# A helical minibinder against an Actinomycetes primase/polymerase-like protein

The target was the bifunctional DNA primase/polymerase-like protein from Actinomycetes.

Target sequence: MPAAVPSTLTALPRWTRRLGKRPVQLSGKPASSTDPSTWTTHERVARSDHGVMLGEGLACWDLDGVIDEDGALHPDAAAVLRSVGTRALWVERSMSGRGLHVFVRGEEGPARVGQRVSYYSWGRFIAVTGDRYAA

Starting binder sequence: DRDFLKLYDEDLSAEEIFAILQRAFGRKFARIRAALARPGISEEERARLERELRFLEGRAEIYLPYVRRRMR

Here is the predicted structure of the unmutated complex.
């Protein structure tokens, strides 16, 4: 059973269903990270594949390819987790099982995109897995 | 902008969330409307600010009634 995403993340209606990593409305039409009329409540999507739109103080470190076959964490991801510390709102494994989503508070600003480490704070959909990662 | 960060504090009531949202959106609307009122603003800058305003209005129109219903 998926772990419960904390209520601090589910309080506002910024959620959608997804097909893979693509956000979709309950109707099946595309959802947009820049069109809030396409979003809905967590309650309405929680029992299906779903995700969250970033913004209004919600940001995410998107750590790609950082967990190896033995479950060992890449140094770059370890550094992010140490830097964030107790400020992490939620940490989960990505759909592939090799990445991490580290949700934090953050003011809206430009994306910072790297090879393994990216940071988004608005205008971006994150495919939520509910697969809690406890370091 | 910093007002939005308070949304992720623990144990907020619906009333507190609503107040945070009202203040945060209100400040952003005021900033954008003031920028739109400046003399000599270019057509390109006006279009950009109008798009931003519509986007923020859409967010507020979803969030504020949603949270208000939970206050009752």
């Amino acid at each position: 059973m998926p772990a419960a995403v904390p209520s601090t993340l589910t309080a506002l209606p910024r959620w959608t269903r997804r097909l893979g990593k693509r956000p979709v409305q309950l109707s099946g039409k595309p959802a947009s990270s820049t069109d809030p009329s396409t979003w809905t409540t967590h309650e309405r999507v929680a029992r299906s594949d779903h995700g969250v739109m970033l913004g209004e103080g919600l940001a995410c470190w998107d750590l790609d390819g950082v967990i190896d076959e033995d479950g060992a964490l890449h140094p770059d991801a370890a550094a992010v987790l140490r830097s964030v510390g107790t400020r992490a709102l939620w940490v989960e494994r990505s759909m592939s099982g090799r990445g991490l989503h580290v949700f934090v508070r953050g003011e809206e600003g430009p994306a910072r995109v790297g090879q393994r480490v990216s940071y988004y704070s608005w205008g971006r959909f994150i495919a939520v897995t509910g697969d809690r990662y406890a370091a | 902008d910093r007002d939005f960060l308070k949304l992720y504090d623990e144990d907020l009531s619906a009333e507190e969330i609503f107040a945070i949202l009202q203040r945060a959106f209100g400040r952003k609307f005021a900033r954008i409307r003031a920028a739109l009122a400046r003399p000599g603003i270019s057509e390109e800058e006006r279009a950009r600010l109008e798009r931003e305003l519509r986007f923020l209005e859409g967010r507020a129109e979803i969030y504020l009634p949603y949270v208000r219903r939970r206050m009752r």

All structures and binding outcomes here were predicted by computation, and none was measured.

## The first and third helices

The first trial changed binder Leu5 to Tyr and Phe55 to Ile. The leucine lay against target Gly57 and the Arg105–Glu107 stretch, and the phenylalanine against target Thr34 and Pro36. With both edits, binding was expected to fall far below that of the start, which remained the working design. The variant could not be placed reliably, and neither edit could be blamed alone.

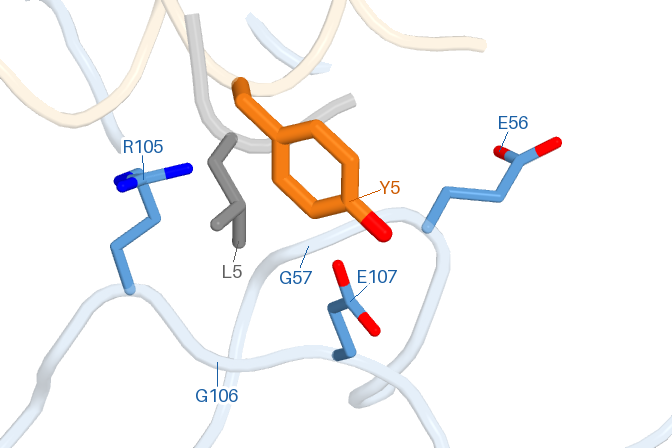
Binder Leu5 to Tyr, with the old side chain gray, the new one orange, and target residues including Gly57 and Arg105 blue. Each close-up shows one of several predicted models, with close polar atoms joined by dashes; some don't hold up in repeat predictions, and the text doesn't count them.

Next came binder Tyr63 to Phe, at a third-helix residue that touched target Leu12 and Pro13 and hydrogen-bonded to Glu56. The edit hurt predicted binding badly. No dependable pose emerged, but since only a hydroxyl was removed, its bond to target Glu56 probably mattered.

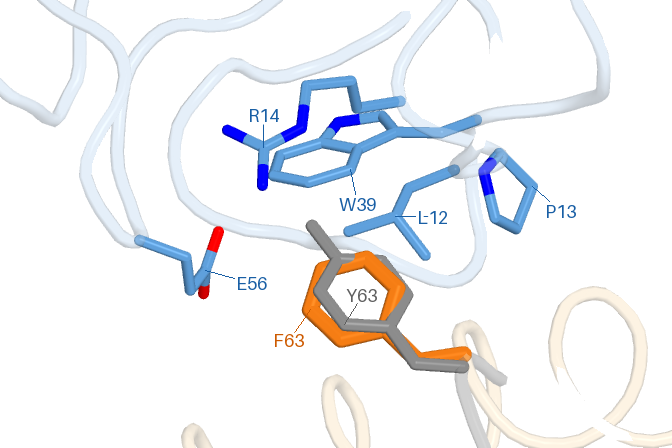
Binder Tyr63 to Phe, overlaid on the earlier pose near target Leu12, Pro13 and Glu56.

Binder Phe4 to Trp enlarged a first-helix ring resting on target Glu56. Versus the working design, the variant was predicted to bind far worse. Its placement was uncertain, and the indole may have been too bulky.

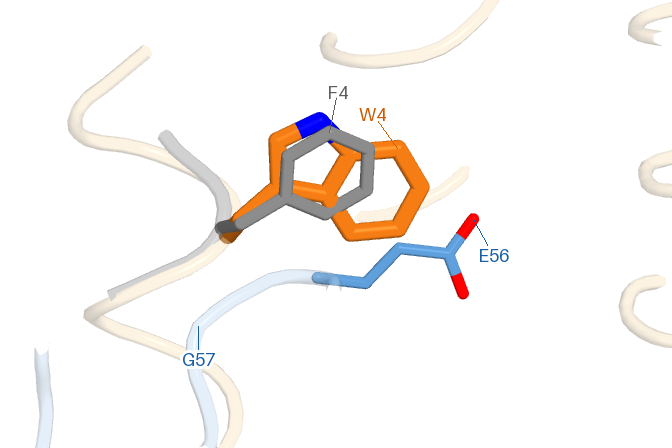
Binder Phe4 to Trp beside target Glu56 and Gly57.

Binder Phe4 to Val exchanged that same ring for a small, branched side chain. The modelled grip tightened greatly, and this became the working design. Valine touched target Glu56 and Gly57, while binder Tyr8, Phe25 and Phe55 gained contacts with target Leu9, Glu56 and Trp39, respectively. Together with the tryptophan result, this suggested that less bulk here let all three helices settle more closely.

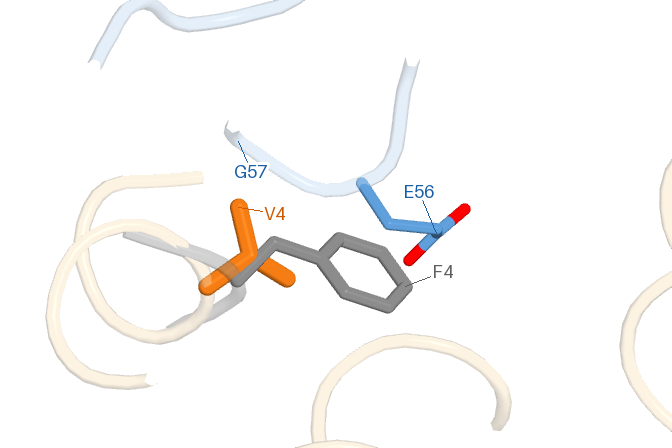
Binder Phe4 to Val beside target Glu56 and Gly57.

## Around target Arg105 and Glu56

Binder Leu5 to Asp put a charge where leucine had covered target Gly57 and Arg105–Glu107, with a backbone hydrogen bond to Arg105. Computed binding strength seemed far lower than for the working design. No clear pose resulted; burying a carboxylate probably cost more than the nearby arginine could repay.

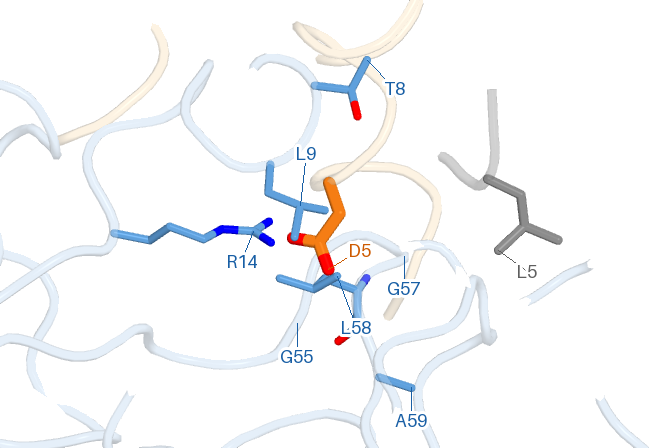
Binder Leu5 to Asp, overlaid near target Leu9, Arg14 and Gly57.

Binder Tyr8 to Trp came with Arg59 to Tyr. Tyr8 nestled among target Leu9, Gly57, Leu58, Leu89 and Arg105, with hydrogen-bond partners including Arg14 and the Glu56 backbone. Arg59 formed salt bridges with target Glu56 and Glu108. With these edits, binding was expected to drop steeply. The complex was ill-defined, and crowding, lost charge pairing or both could have been responsible.

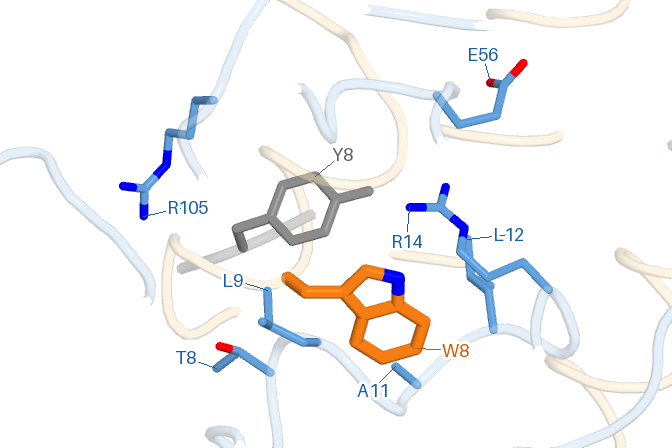
Binder Tyr8 to Trp, overlaid near target Leu9, Arg14 and Arg105.

Binder Asp9 to Gln and Lys28 to Tyr replaced the salt-bridge partners of target Arg105 and Glu56, respectively. The pair severely hurt predicted binding and left no convincing arrangement. Lost charge complementarity was a plausible cause, though neither bridge was tested separately.

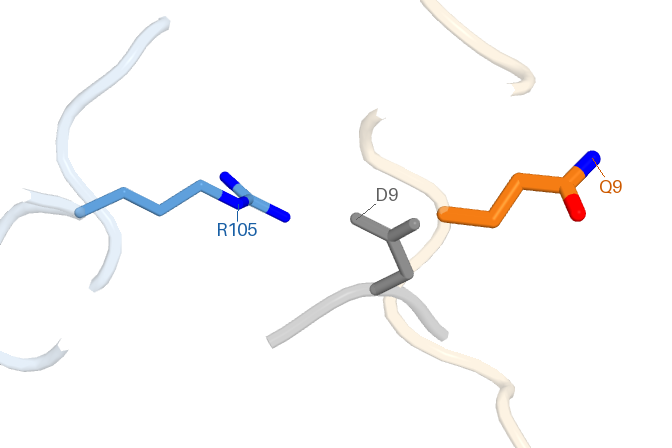
Binder Asp9 to Gln, overlaid near target Arg105.

Binder Arg59 to Glu reversed the charge of a residue that lay on target Pro36 and paired with Glu56 and Glu108. Against the working design, it was predicted to bind much worse. No trustworthy pose was found, probably because the new acid repelled both target glutamates.

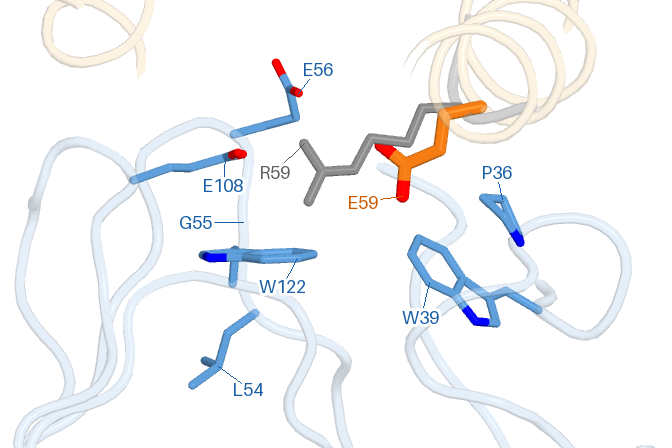
Binder Arg59 to Glu, overlaid near target Pro36, Glu56 and Glu108.

## The helical face and the first connecting loop

Binder Ile62 to Pro altered a third-helix residue touching target Pro13 and Pro36. The modelled grip loosened sharply, without a settled binding mode. Proline lacks the amide hydrogen that helices rely on, so it may have distorted the helix besides removing nonpolar contact.

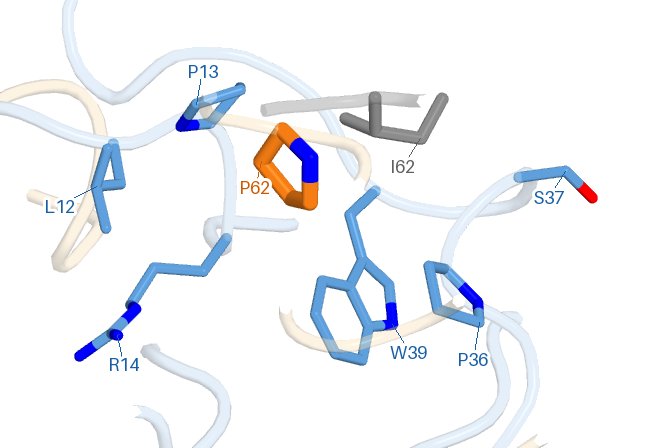
Binder Ile62 to Pro, overlaid near target Pro13 and Pro36.

Binder Glu10 to Asn was paired with Phe25 to Ala. The loop glutamate only grazed target Thr8, whereas the second-helix phenylalanine leaned on target Glu56. Predicted binding strength seemed much lower than for the working design, and the pose was unreliable. Losing the large ring was the likelier cause, although the trial did not isolate it.

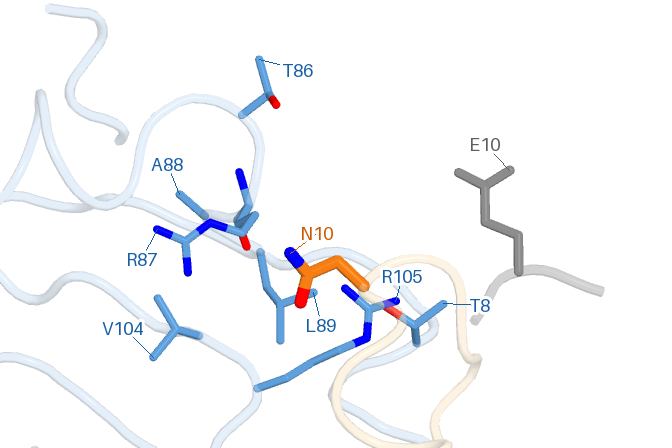
Binder Glu10 to Asn, overlaid near target Thr8, Leu89 and Arg105.

Binder Glu10 to Arg and Leu56 to Ala changed residues that merely brushed target Thr8 and Glu56, respectively. With both in place, binding was expected to increase, and they joined Val4 in the working design. Arg10 still only skimmed target Thr8, and Ala56 made no lasting contact. Binder Asp11 gained a hydrogen bond to target Ser7. Meanwhile, binder Leu5 lost its backbone bond to target Arg105, and binder Arg59 and Ile62 stopped packing against target Glu56 and Pro13, respectively. These mixed changes did not clearly explain the gain.

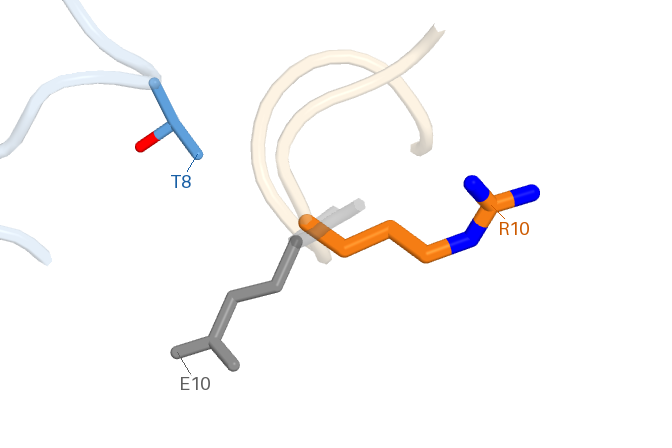
Binder Glu10 to Arg beside target Thr8.

Binder Leu21 to Phe enlarged the second-helix residue meeting target Leu12. Versus the working design, it was predicted to bind far worse. Its position stayed unresolved; perhaps a rigid ring could not fit the space that leucine filled.

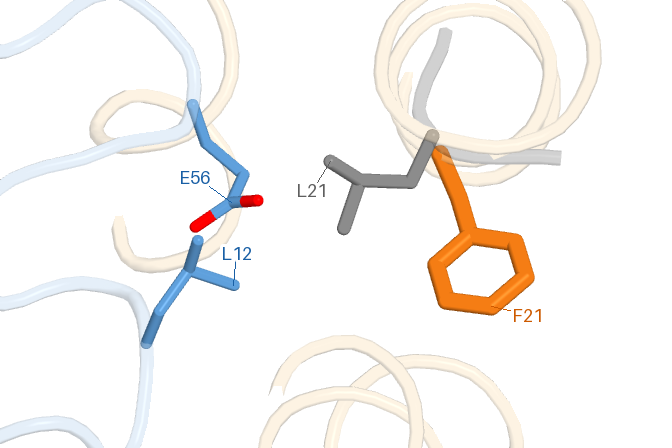
Binder Leu21 to Phe, overlaid near target Leu12 and Glu56.

## The aromatic contacts and the rim

Binder Tyr8 to Glu and Tyr63 to Lys replaced two rings hydrogen-bonded to target Glu56. The first sat among target Leu9, Leu58 and Leu89, the second against target Leu12, Pro13, Arg14 and Trp39. The modelled variant bound far more weakly, with no credible pose. Charged groups probably suited these partly nonpolar sites poorly, though their separate effects were unknown.

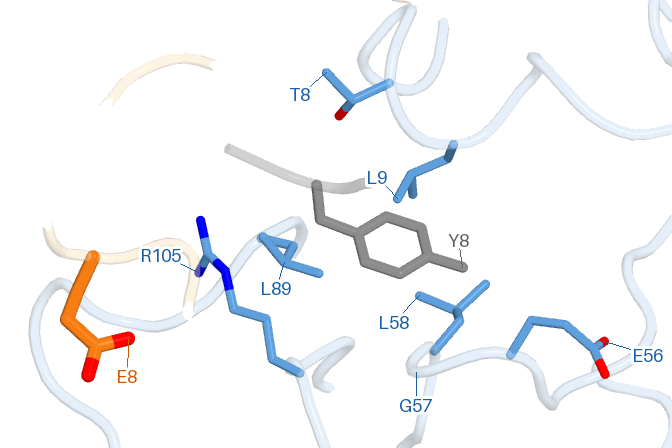
Binder Tyr8 to Glu, overlaid near target Leu9, Leu58 and Leu89.

Binder Arg10 to Lys and Asp11 to Gln altered the loop, where arginine grazed target Thr8 and aspartate bonded to target Ser7. The predicted grip stayed about the same, and the working design was kept. Lys10 brushed target Thr8, while Gln11 only skimmed target Ser7 and Thr8. The hydrogen bond therefore appeared dispensable, at least in this pairing.

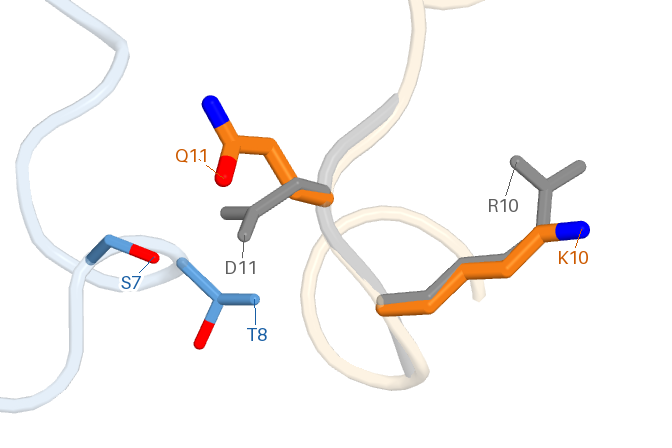
Binder Arg10 to Lys and Asp11 to Gln beside target Ser7 and Thr8.

Binder Leu7 to His accompanied Tyr66 to Ser. The leucine scarcely reached target Thr8 and Glu56, while the tyrosine rested on target Pro13 and Thr41. Computed binding strength seemed far below that of the working design, and the placement was doubtful. Losing the ring against proline offered one explanation, but the histidine could also have contributed.

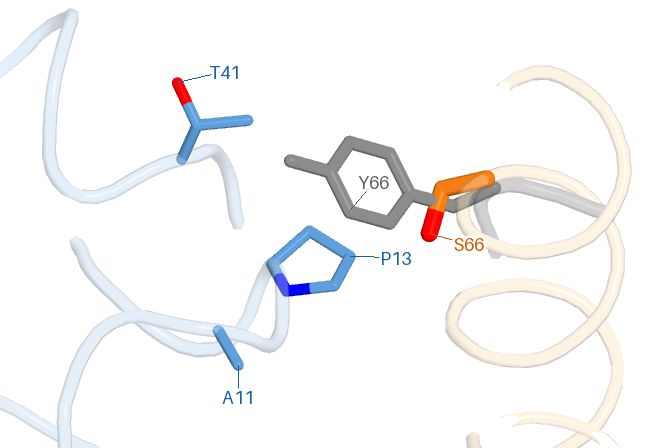
Binder Tyr66 to Ser, overlaid near target Pro13 and Thr41.

Binder Leu5 to Gln put a neutral amide where leucine met target Gly57, Arg105 and Gly106. With this edit, binding was expected to decrease greatly. No firm pose emerged. Since aspartate had also fared badly, the site probably needed nonpolar packing, beyond simply the absence of charge.

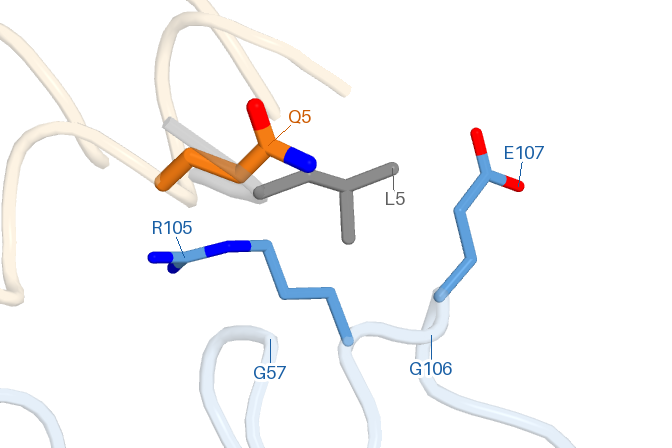
Binder Leu5 to Gln beside target Gly57, Arg105 and Gly106.

Binder Asp11 to Tyr replaced the hydrogen-bond partner of target Ser7. The edit hurt predicted binding severely, leaving the new contacts uncertain. Because glutamine had been tolerated without that bond, ring bulk or an altered loop shape seemed the likelier cause.

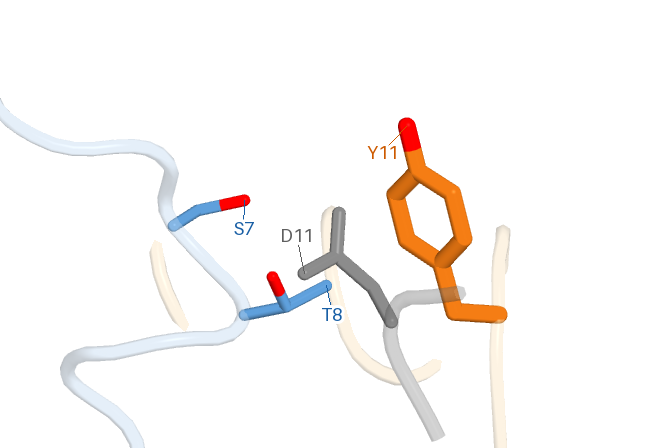
Binder Asp11 to Tyr, overlaid near target Ser7 and Thr8.

Binder Asp11 to Gly came with Phe55 to His. The aspartate bonded to target Ser7, and the phenylalanine lay among target Ser33, Thr34, Pro36, Trp39, Trp122 and Gly123. Versus the working design, the variant was predicted to bind much worse, and it had no well-defined pose. A floppier loop, a more polar ring in that pocket, or both may have been responsible.

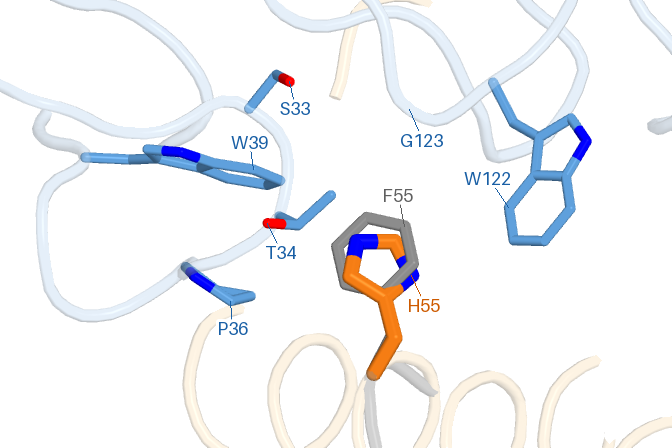
Binder Phe55 to His, overlaid near target Pro36, Trp39 and Trp122.

## The whole interface

The best design carried Phe4 to Val, Glu10 to Arg and Leu56 to Ala. It was predicted to bind far better than the start, with a confidently modelled interface.

Final binder sequence: DRDVLKLYDRDLSAEEIFAILQRAFGRKFARIRAALARPGISEEERARLERELRFAEGRAEIYLPYVRRRMR

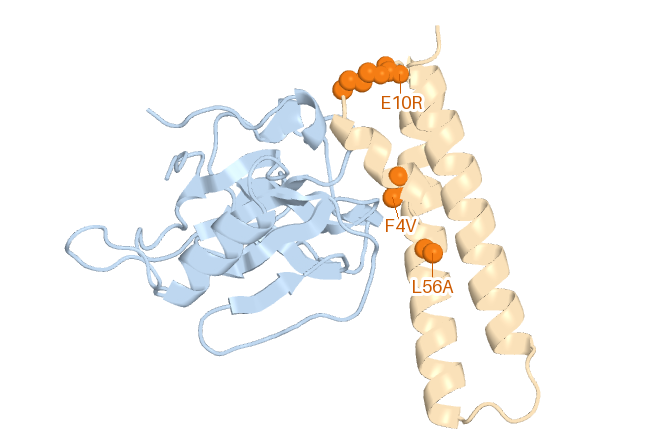
The final complex, with the target pale blue, the binder pale orange, and side chains differing from the start as orange spheres.

The predictions favored a binder that surrounded target Glu56, offering hydrogen bonds from Tyr8 and Tyr63 and positive charge from Lys28 and Arg59, both of which also reached target Glu108. Single edits argued for a compact valine at binder position 4, leucines at 5 and 21, the hydroxyl of Tyr63, and a base over an acid at 59. Support for binder Tyr8, Phe25, Lys28, Phe55 and Tyr66, and for Asp9 opposite target Arg105, came only from contacts and paired edits. On the binder, the predictions disfavored large rings at 4, 11 and 21, polar side chains at 5, negative charge at 59 and proline at 62.